# Side-chain changes in a minibinder against a ToxN/AbiQ family toxin

The target is a ToxN/AbiQ family toxin from a type III toxin-antitoxin system of Bacillota.

Target sequence: MLVEEKHFYFIKDSYFHDYPEAGLMPNKIIINNAVHDRPAYFALRDSSNPKILWLIPISSKISKYKRIEEEKRRKFGRCDTIVFGNILGHECAFLIQNMCPITSYYIENEYMDHNHYPVRIPYRLEQIISKKVRRILLLEGQGKRITFSNVLKIKYSLLEHEKKRELEKN

Starting binder: GLTPEELEAQYQEALQDATDDLELALLKIGDPDAPEAQAEIAKYQAQAEQLSPETGEFFAENARIIVANQ

Predicted complex (target, then binder):
Amino acid sequence: MLVEEKHFYFIKDSYFHDYPEAGLMPNKIIINNAVHDRPAYFALRDSSNPKILWLIPISSKISKYKRIEEEKRRKFGRCDTIVFGNILGHECAFLIQNMCPITSYYIENEYMDHNHYPVRIPYRLEQIISKKVRRILLLEGQGKRITFSNVLKIKYSLLEHEKKRELEKN
Amino acid sequence: GLTPEELEAQYQEALQDATDDLELALLKIGDPDAPEAQAEIAKYQAQAEQLSPETGEFFAENARIIVANQ
């Protein structure tokens, strides 16, 4: 399956088994007494290691995240960890603070709308999120822990797993 | 009844809610060394350890990250 930047995907449960320390929100959500998978936004392919995909979980619990975003803007003049947008007519929070790396091995399927087209967000919002993600990854590379999980540790473990899988094929 | 996977998702959601509550509380208090902030941190760490032993340590580290970014 080809995995495209700026598209939304569902994650295999095995990712959360292999990486329980990952900061992605739980893979299942309960809406109206029904269980649904949580989609994640593929924000950026890693520039140095193209097998690595940077995914951002989404939440519809926006009132608390709006308060947090407001307080961060008040205190620091900016918020790089929470962005709001509309997905299929509903306001959602993009939780960059919960961003995690993944590989295509763990991608289940793509999130499609009712007409079977990929779910997308406006270009301006894609660029806002990309800028914030790049800034956070730069800081993480300099040793600053911004995201809730140790994203660099997980990234290198994923790369090692990919290398092992390639060797086991031959 | 809920599957083990659904129960774990509920526990992880509760831990994330507690993490967000801590972050908001510390942003409003301002000084992480204030007695009020220290009480919130201790409450959060106890909640994290109680709700999910398998992932509680990761969520307890979240408190250190939130404090470091104040």

All structures and shifts in binding described here are predictions, not measurements.

## 1. L27Y/Q70W

Our calculations indicate that L27Y/Q70W strongly disfavors complex formation relative to the parent, here the starting design. Binder L27, on helix 1, normally rests against target E71, K72 and F76, while binder Q70 hydrogen-bonds to target K75. The variant has no reliable placement, so neither ring can be singled out.

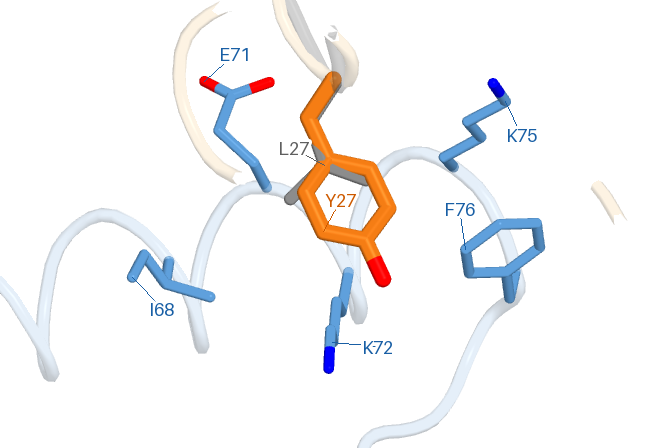
L27Y overlaid on the parent's pose near target E71, K72 and F76, with the old side chain gray, the new one orange and target residues blue. Dashes in these pictures mark polar contacts in a single prediction; the description keeps to bonds found in a majority of the models.

## 2. E23I/L27S

If we introduce E23I/L27S, we see much looser predicted binding. Isoleucine cannot keep binder E23's salt bridge to target K72, and serine offers little of leucine's nonpolar surface. Either could matter, but the pose is too uncertain to tell.

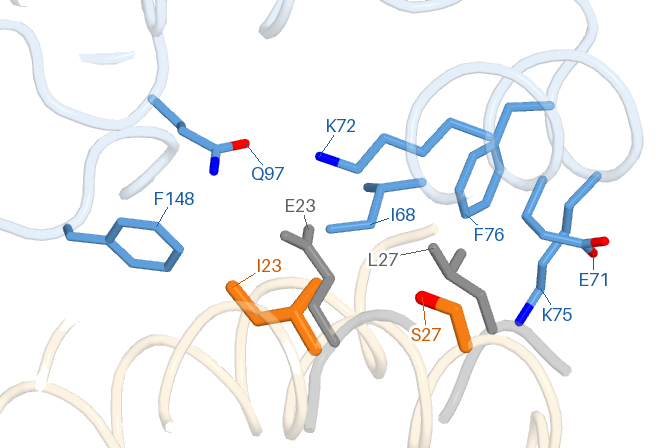
E23I/L27S superposed on the parent's pose beside target I68, K72 and F76.

## 3. L27K/K28N

With L27K/K28N in place, the modelled binder appears to fall far short of the parent. It docks in no dependable way. I suspect a lysine is unwelcome beside target K72, although shortening binder K28 may also sacrifice its packing against target E71.

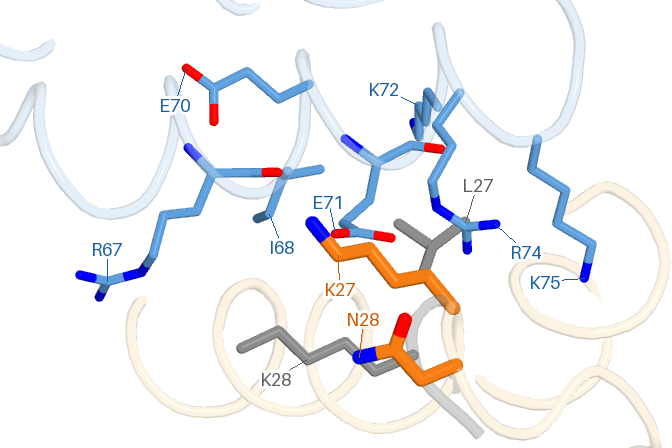
L27K/K28N laid onto the parent's pose near target E71, K72 and R74.

## 4. E5D/L27W

Predicted engagement of the target by E5D/L27W wanes sharply. Aspartate retains the negative charge that binder E5 holds near target D13, and tryptophan needs much more room than leucine. Without a trustworthy pose, the cause stays open.

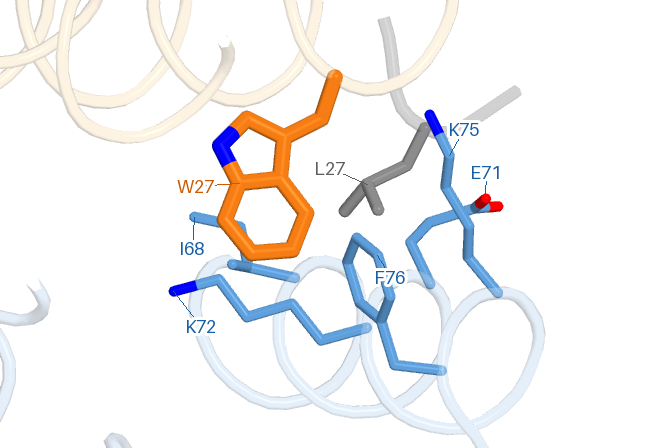
L27W with target I68, E71, K72, K75 and F76.

## 5. T19K/E23K

The way I read the prediction, T19K/E23K is a large loss for binding. Binder residue 19 loses touch with target F148. Binder K23 still packs against target I68 and hydrogen-bonds to Q97, but it faces target K72 with a like charge, plausibly turning attraction into repulsion.

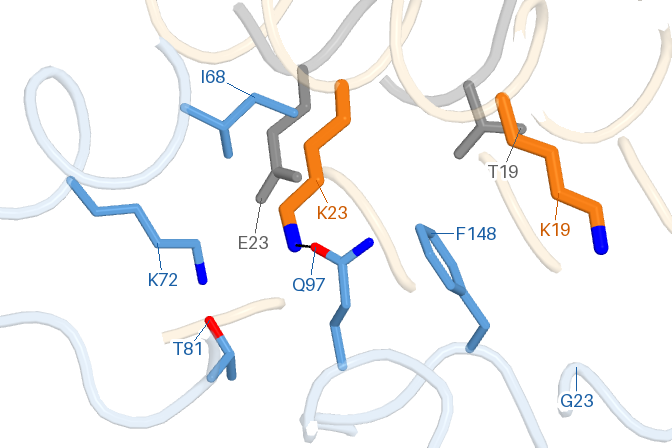
T19K/E23K among target I68, K72, Q97 and F148.

## 6. Q16L/L27E

Grafting Q16L/L27E onto the parent greatly loosens its computed grip. Binder residue 16 shifts from target M25 to P26, and the new glutamate pairs with target K72. However, binder D21 loses its bridge to target K64, and packing on target R67 and I68 thins. One new ion pair apparently cannot compensate.

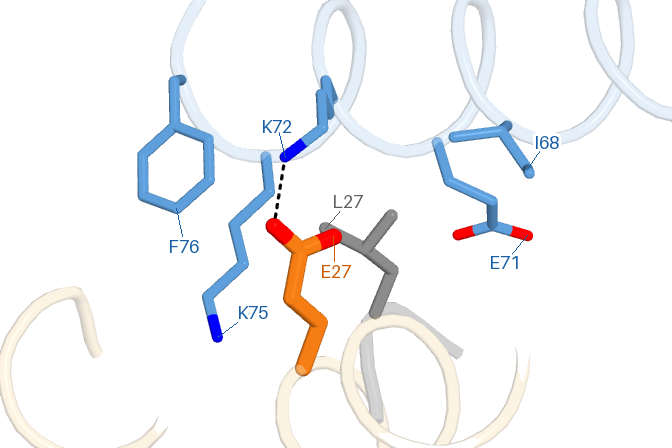
L27E beside target K72, K75 and F76.

## 7. E6W/N62F

Our calculations indicate that E6W/N62F favors complex formation, and it becomes the parent. Where binder E6 met only target V35, tryptophan spreads across I30, N33 and V35 and hydrogen-bonds to N33. A broad indole should suit those aliphatic side chains. On helix 3, binder F62 lies against target F148, as the asparagine did. The contacts point toward W6, though this pairing does not isolate it.

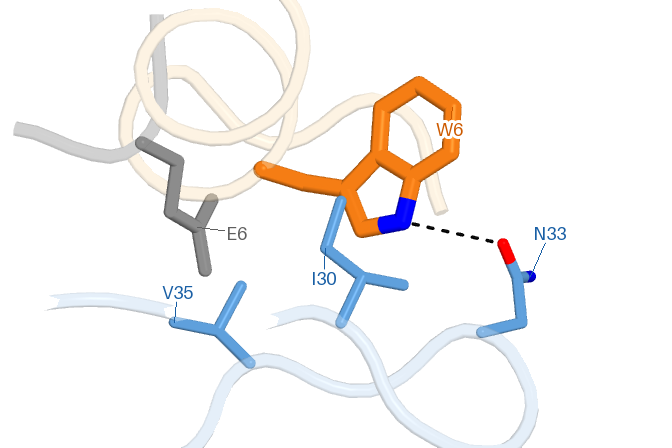
E6W with target I30, N33 and V35.

## 8. D21L/E23D

Introduce D21L/E23D into this new parent, and predicted binding becomes much looser. Binder D23 still reaches target K72, but leucine gives up binder D21's salt bridge to target K64 and finds no lasting partner. Binder D20 picks up that lysine, seemingly without making good the loss.

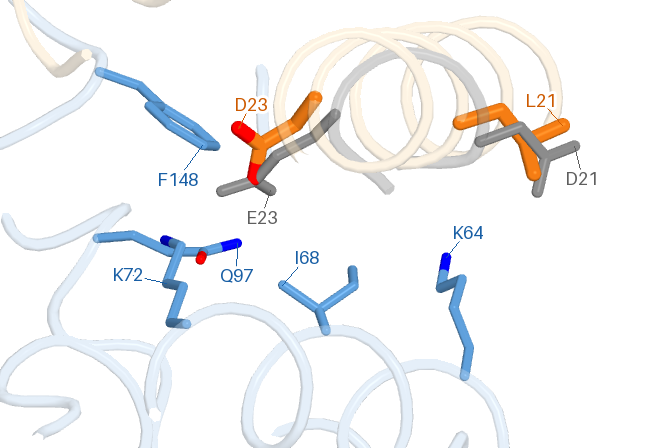
D21L/E23D near target K64, K72 and F148.

## 9. L27F/K28R

Carrying L27F/K28R, the binder is predicted to underperform the parent badly. Both original side chains lean on target E71, and both replacements are bulkier. Crowding is conceivable, but no well-defined complex emerges to confirm it.

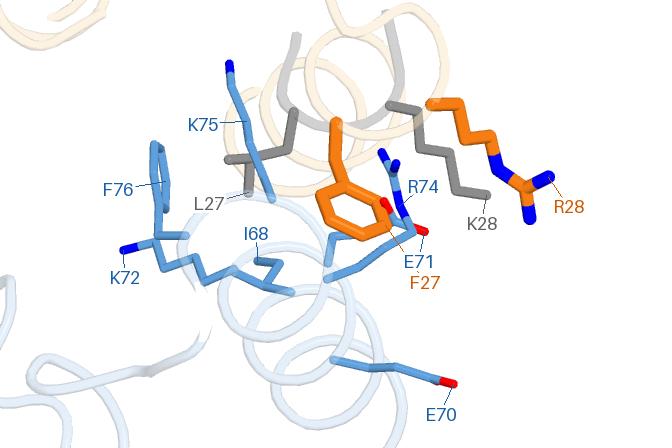
L27F/K28R overlaid on the parent's pose beside target E71, K72 and F76.

## 10. D17Q/K28H

Computed engagement by the D17Q/K28H variant falls steeply. Binder D17 formed a salt bridge with target K61 and a backbone hydrogen bond with target K64, whereas glutamine merely grazes K64. Binder H28 keeps the packing on target E71 and adds a hydrogen bond, so the missing carboxylate seems the likelier cause.

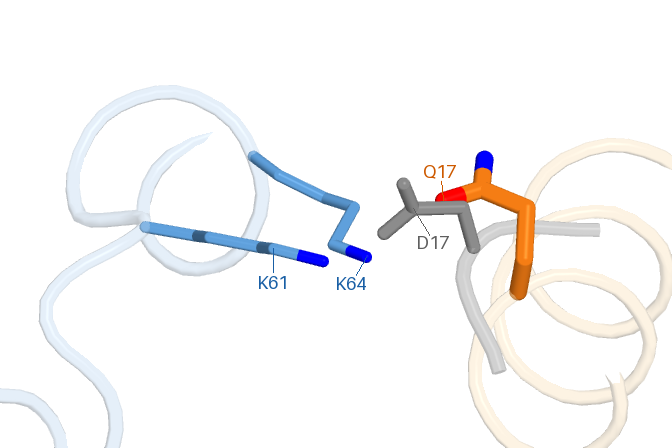
D17Q with target K61 and K64.

## 11. Q16F/N69G

As I see it, Q16F/N69G is a heavy predicted loss for binding. Phenylalanine adds target L24 to the existing M25 and P26 contacts. Glycine, however, surrenders binder N69's packing and hydrogen bond at target I146, and binder Q70 lets go of target K75. Glycine's flexibility may also fray the end of helix 3.

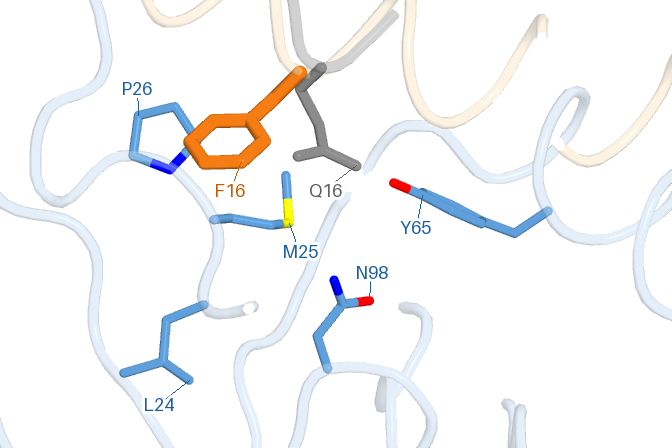
Q16F beside target L24, M25 and P26.

## 12. F58R/F62N

Grafting F58R/F62N onto the parent improves its modelled grip, and this variant is carried forward. Binder R58 trades phenylalanine's packing on target A22 for a hydrogen bond to the backbone of target P20, a natural job for a long donor side chain. Binder residue 62 returns to asparagine and still touches target F148, so a ring seems unnecessary there. Salt bridges also form from binder E13 and E61 to target R38 and R145, respectively.

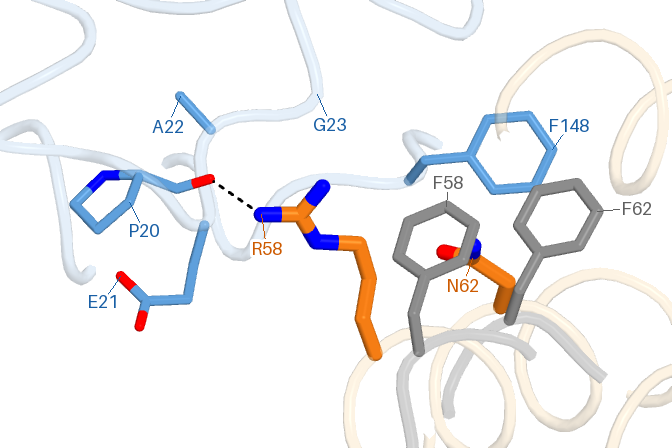
F58R/F62N with target P20, E21, A22 and F148.

## 13. L22I/I66L

By our calculations, L22I/I66L strongly disfavors the complex. Binder residue 22 has no persistent target contact in either form. Binder residue 66 leaves target F148 and only brushes F76, while backbone hydrogen bonds with target R74 and K75 disappear. Altered side-chain branching may change how the helices seat.

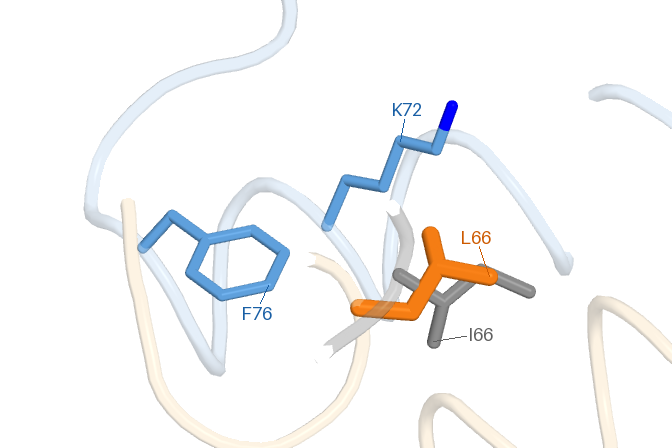
I66L near target K72 and F76, with the parent laid onto the variant's pose.

## 14. I65S/I66F

If we introduce I65S/I66F, we can expect much looser binding. Binder F66 extends from target F148 to Q97, I146 and T147, but serine drops binder I65's contact with F148, and binder E61 loses target R145. The ring's wider reach apparently does not offset these losses.

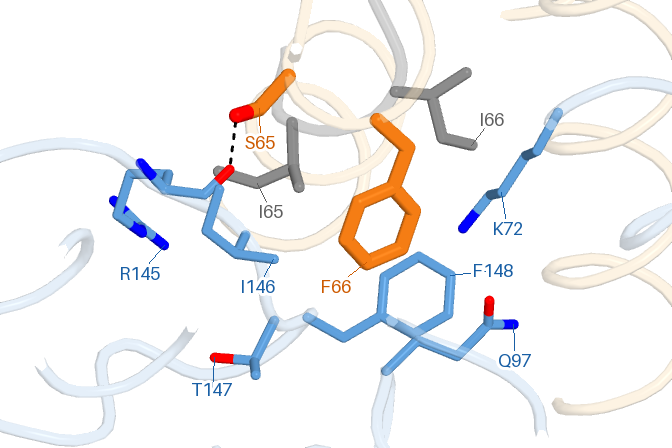
I65S/I66F among target Q97, R145, I146, T147 and F148.

## 15. T19N/I65M

With T19N/I65M in place, the binder appears to trail the parent in predicted binding. Methionine keeps target F148 but releases R145, which also loses its bridge to binder E61. Binder residues 19 and 62 both come off target F148, suggesting that this ring is less well enclosed.

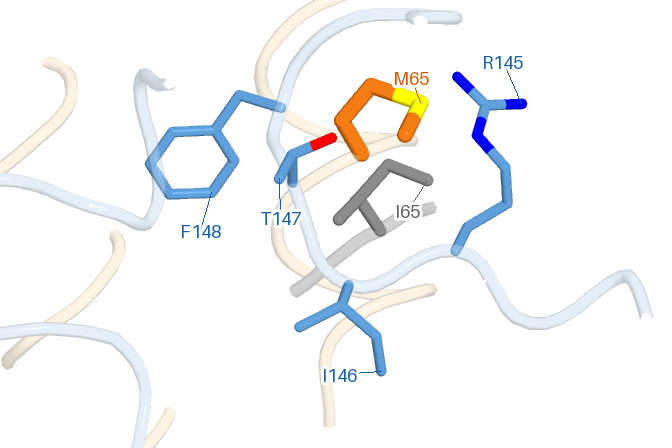
I65M beside target R145 and F148.

## 16. D21L/L27Y

Modelled engagement by D21L/L27Y wanes. Here tyrosine does find a seat, against target E71, K72, K75 and F76, so a ring is not simply excluded. Yet binder K28 leaves target E71, binder G30 loses its backbone hydrogen bond with target K75, and D21L again removes a bridge to target K64.

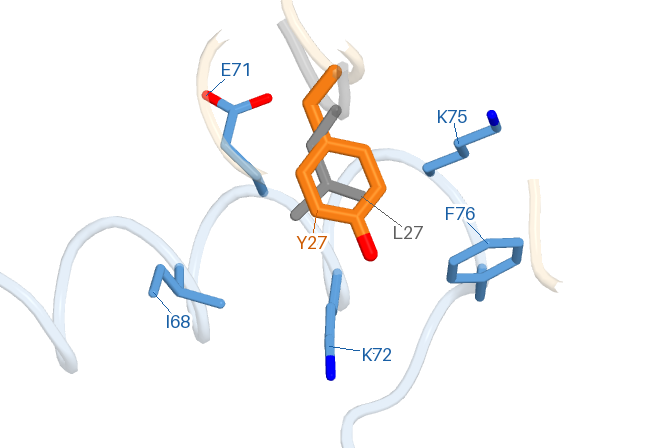
L27Y with target E71, K72, K75 and F76.

## 17. E13Q/E23N

To my eye, E13Q/E23N is essentially a non-event for predicted binding, and the parent stays. Binder Q13 exchanges bridges to target R38 and K61 for packing on P26, while binder N23 only skims target K72. New hydrogen bonds, from binder Q16 to target N98 and binder D20 to target Q97, may compensate, or those bridges may contribute little.

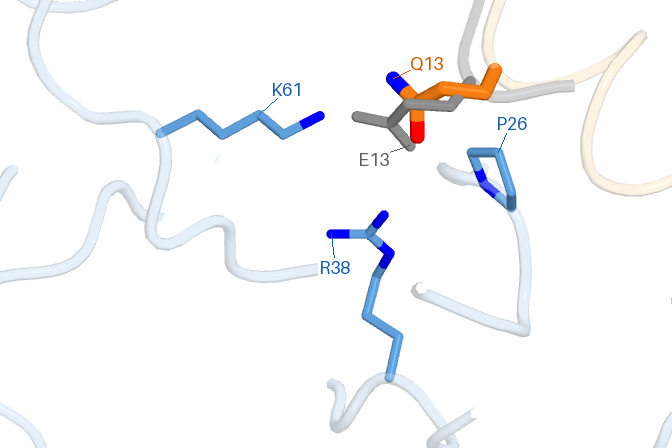
E13Q near target P26, R38 and K61.

## The best design and what the predictions favor

The best design is variant 12, which differs from the start by E6W/F58R and is predicted to bind far better.

Final binder: GLTPEWLEAQYQEALQDATDDLELALLKIGDPDAPEAQAEIAKYQAQAEQLSPETGERFAENARIIVANQ

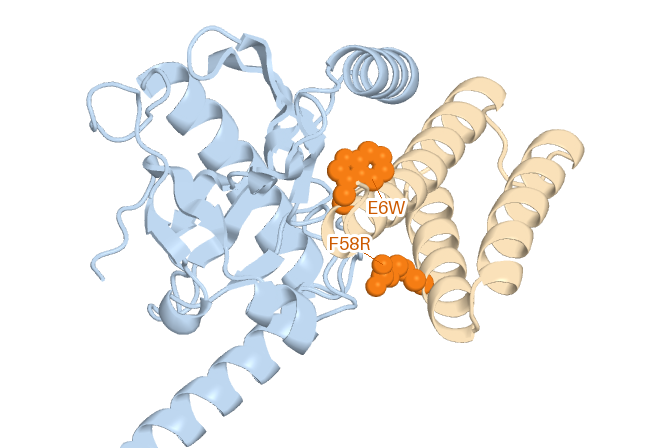
The whole final complex, with the target pale blue, the binder pale orange and the E6W/F58R side chains as orange spheres.

Along binder helix 1, the predictions favor tryptophan at 6 against target I30 and V35, acids at 17 and 21 facing target K61 and K64, and leucine at 27 against target E71 and K72. Binder D20 and L24 also sit in the interface, on target Y65, R67 and I68, but are never varied.

On binder helix 3, they favor arginine at 58 to reach the target backbone, isoleucines at 65 and 66, and a hydrogen-bonding asparagine at 69. Those isoleucines join binder T19 and N62 around target F148.

Neutral amides are tolerated together at binder positions 13 and 23. The predictions argue against replacing binder L27, removing the acids at 17 or 21, placing lysine beside target K72, or thinning the packing around target F148. Because every variant carries paired changes, these preferences for individual positions remain inferences.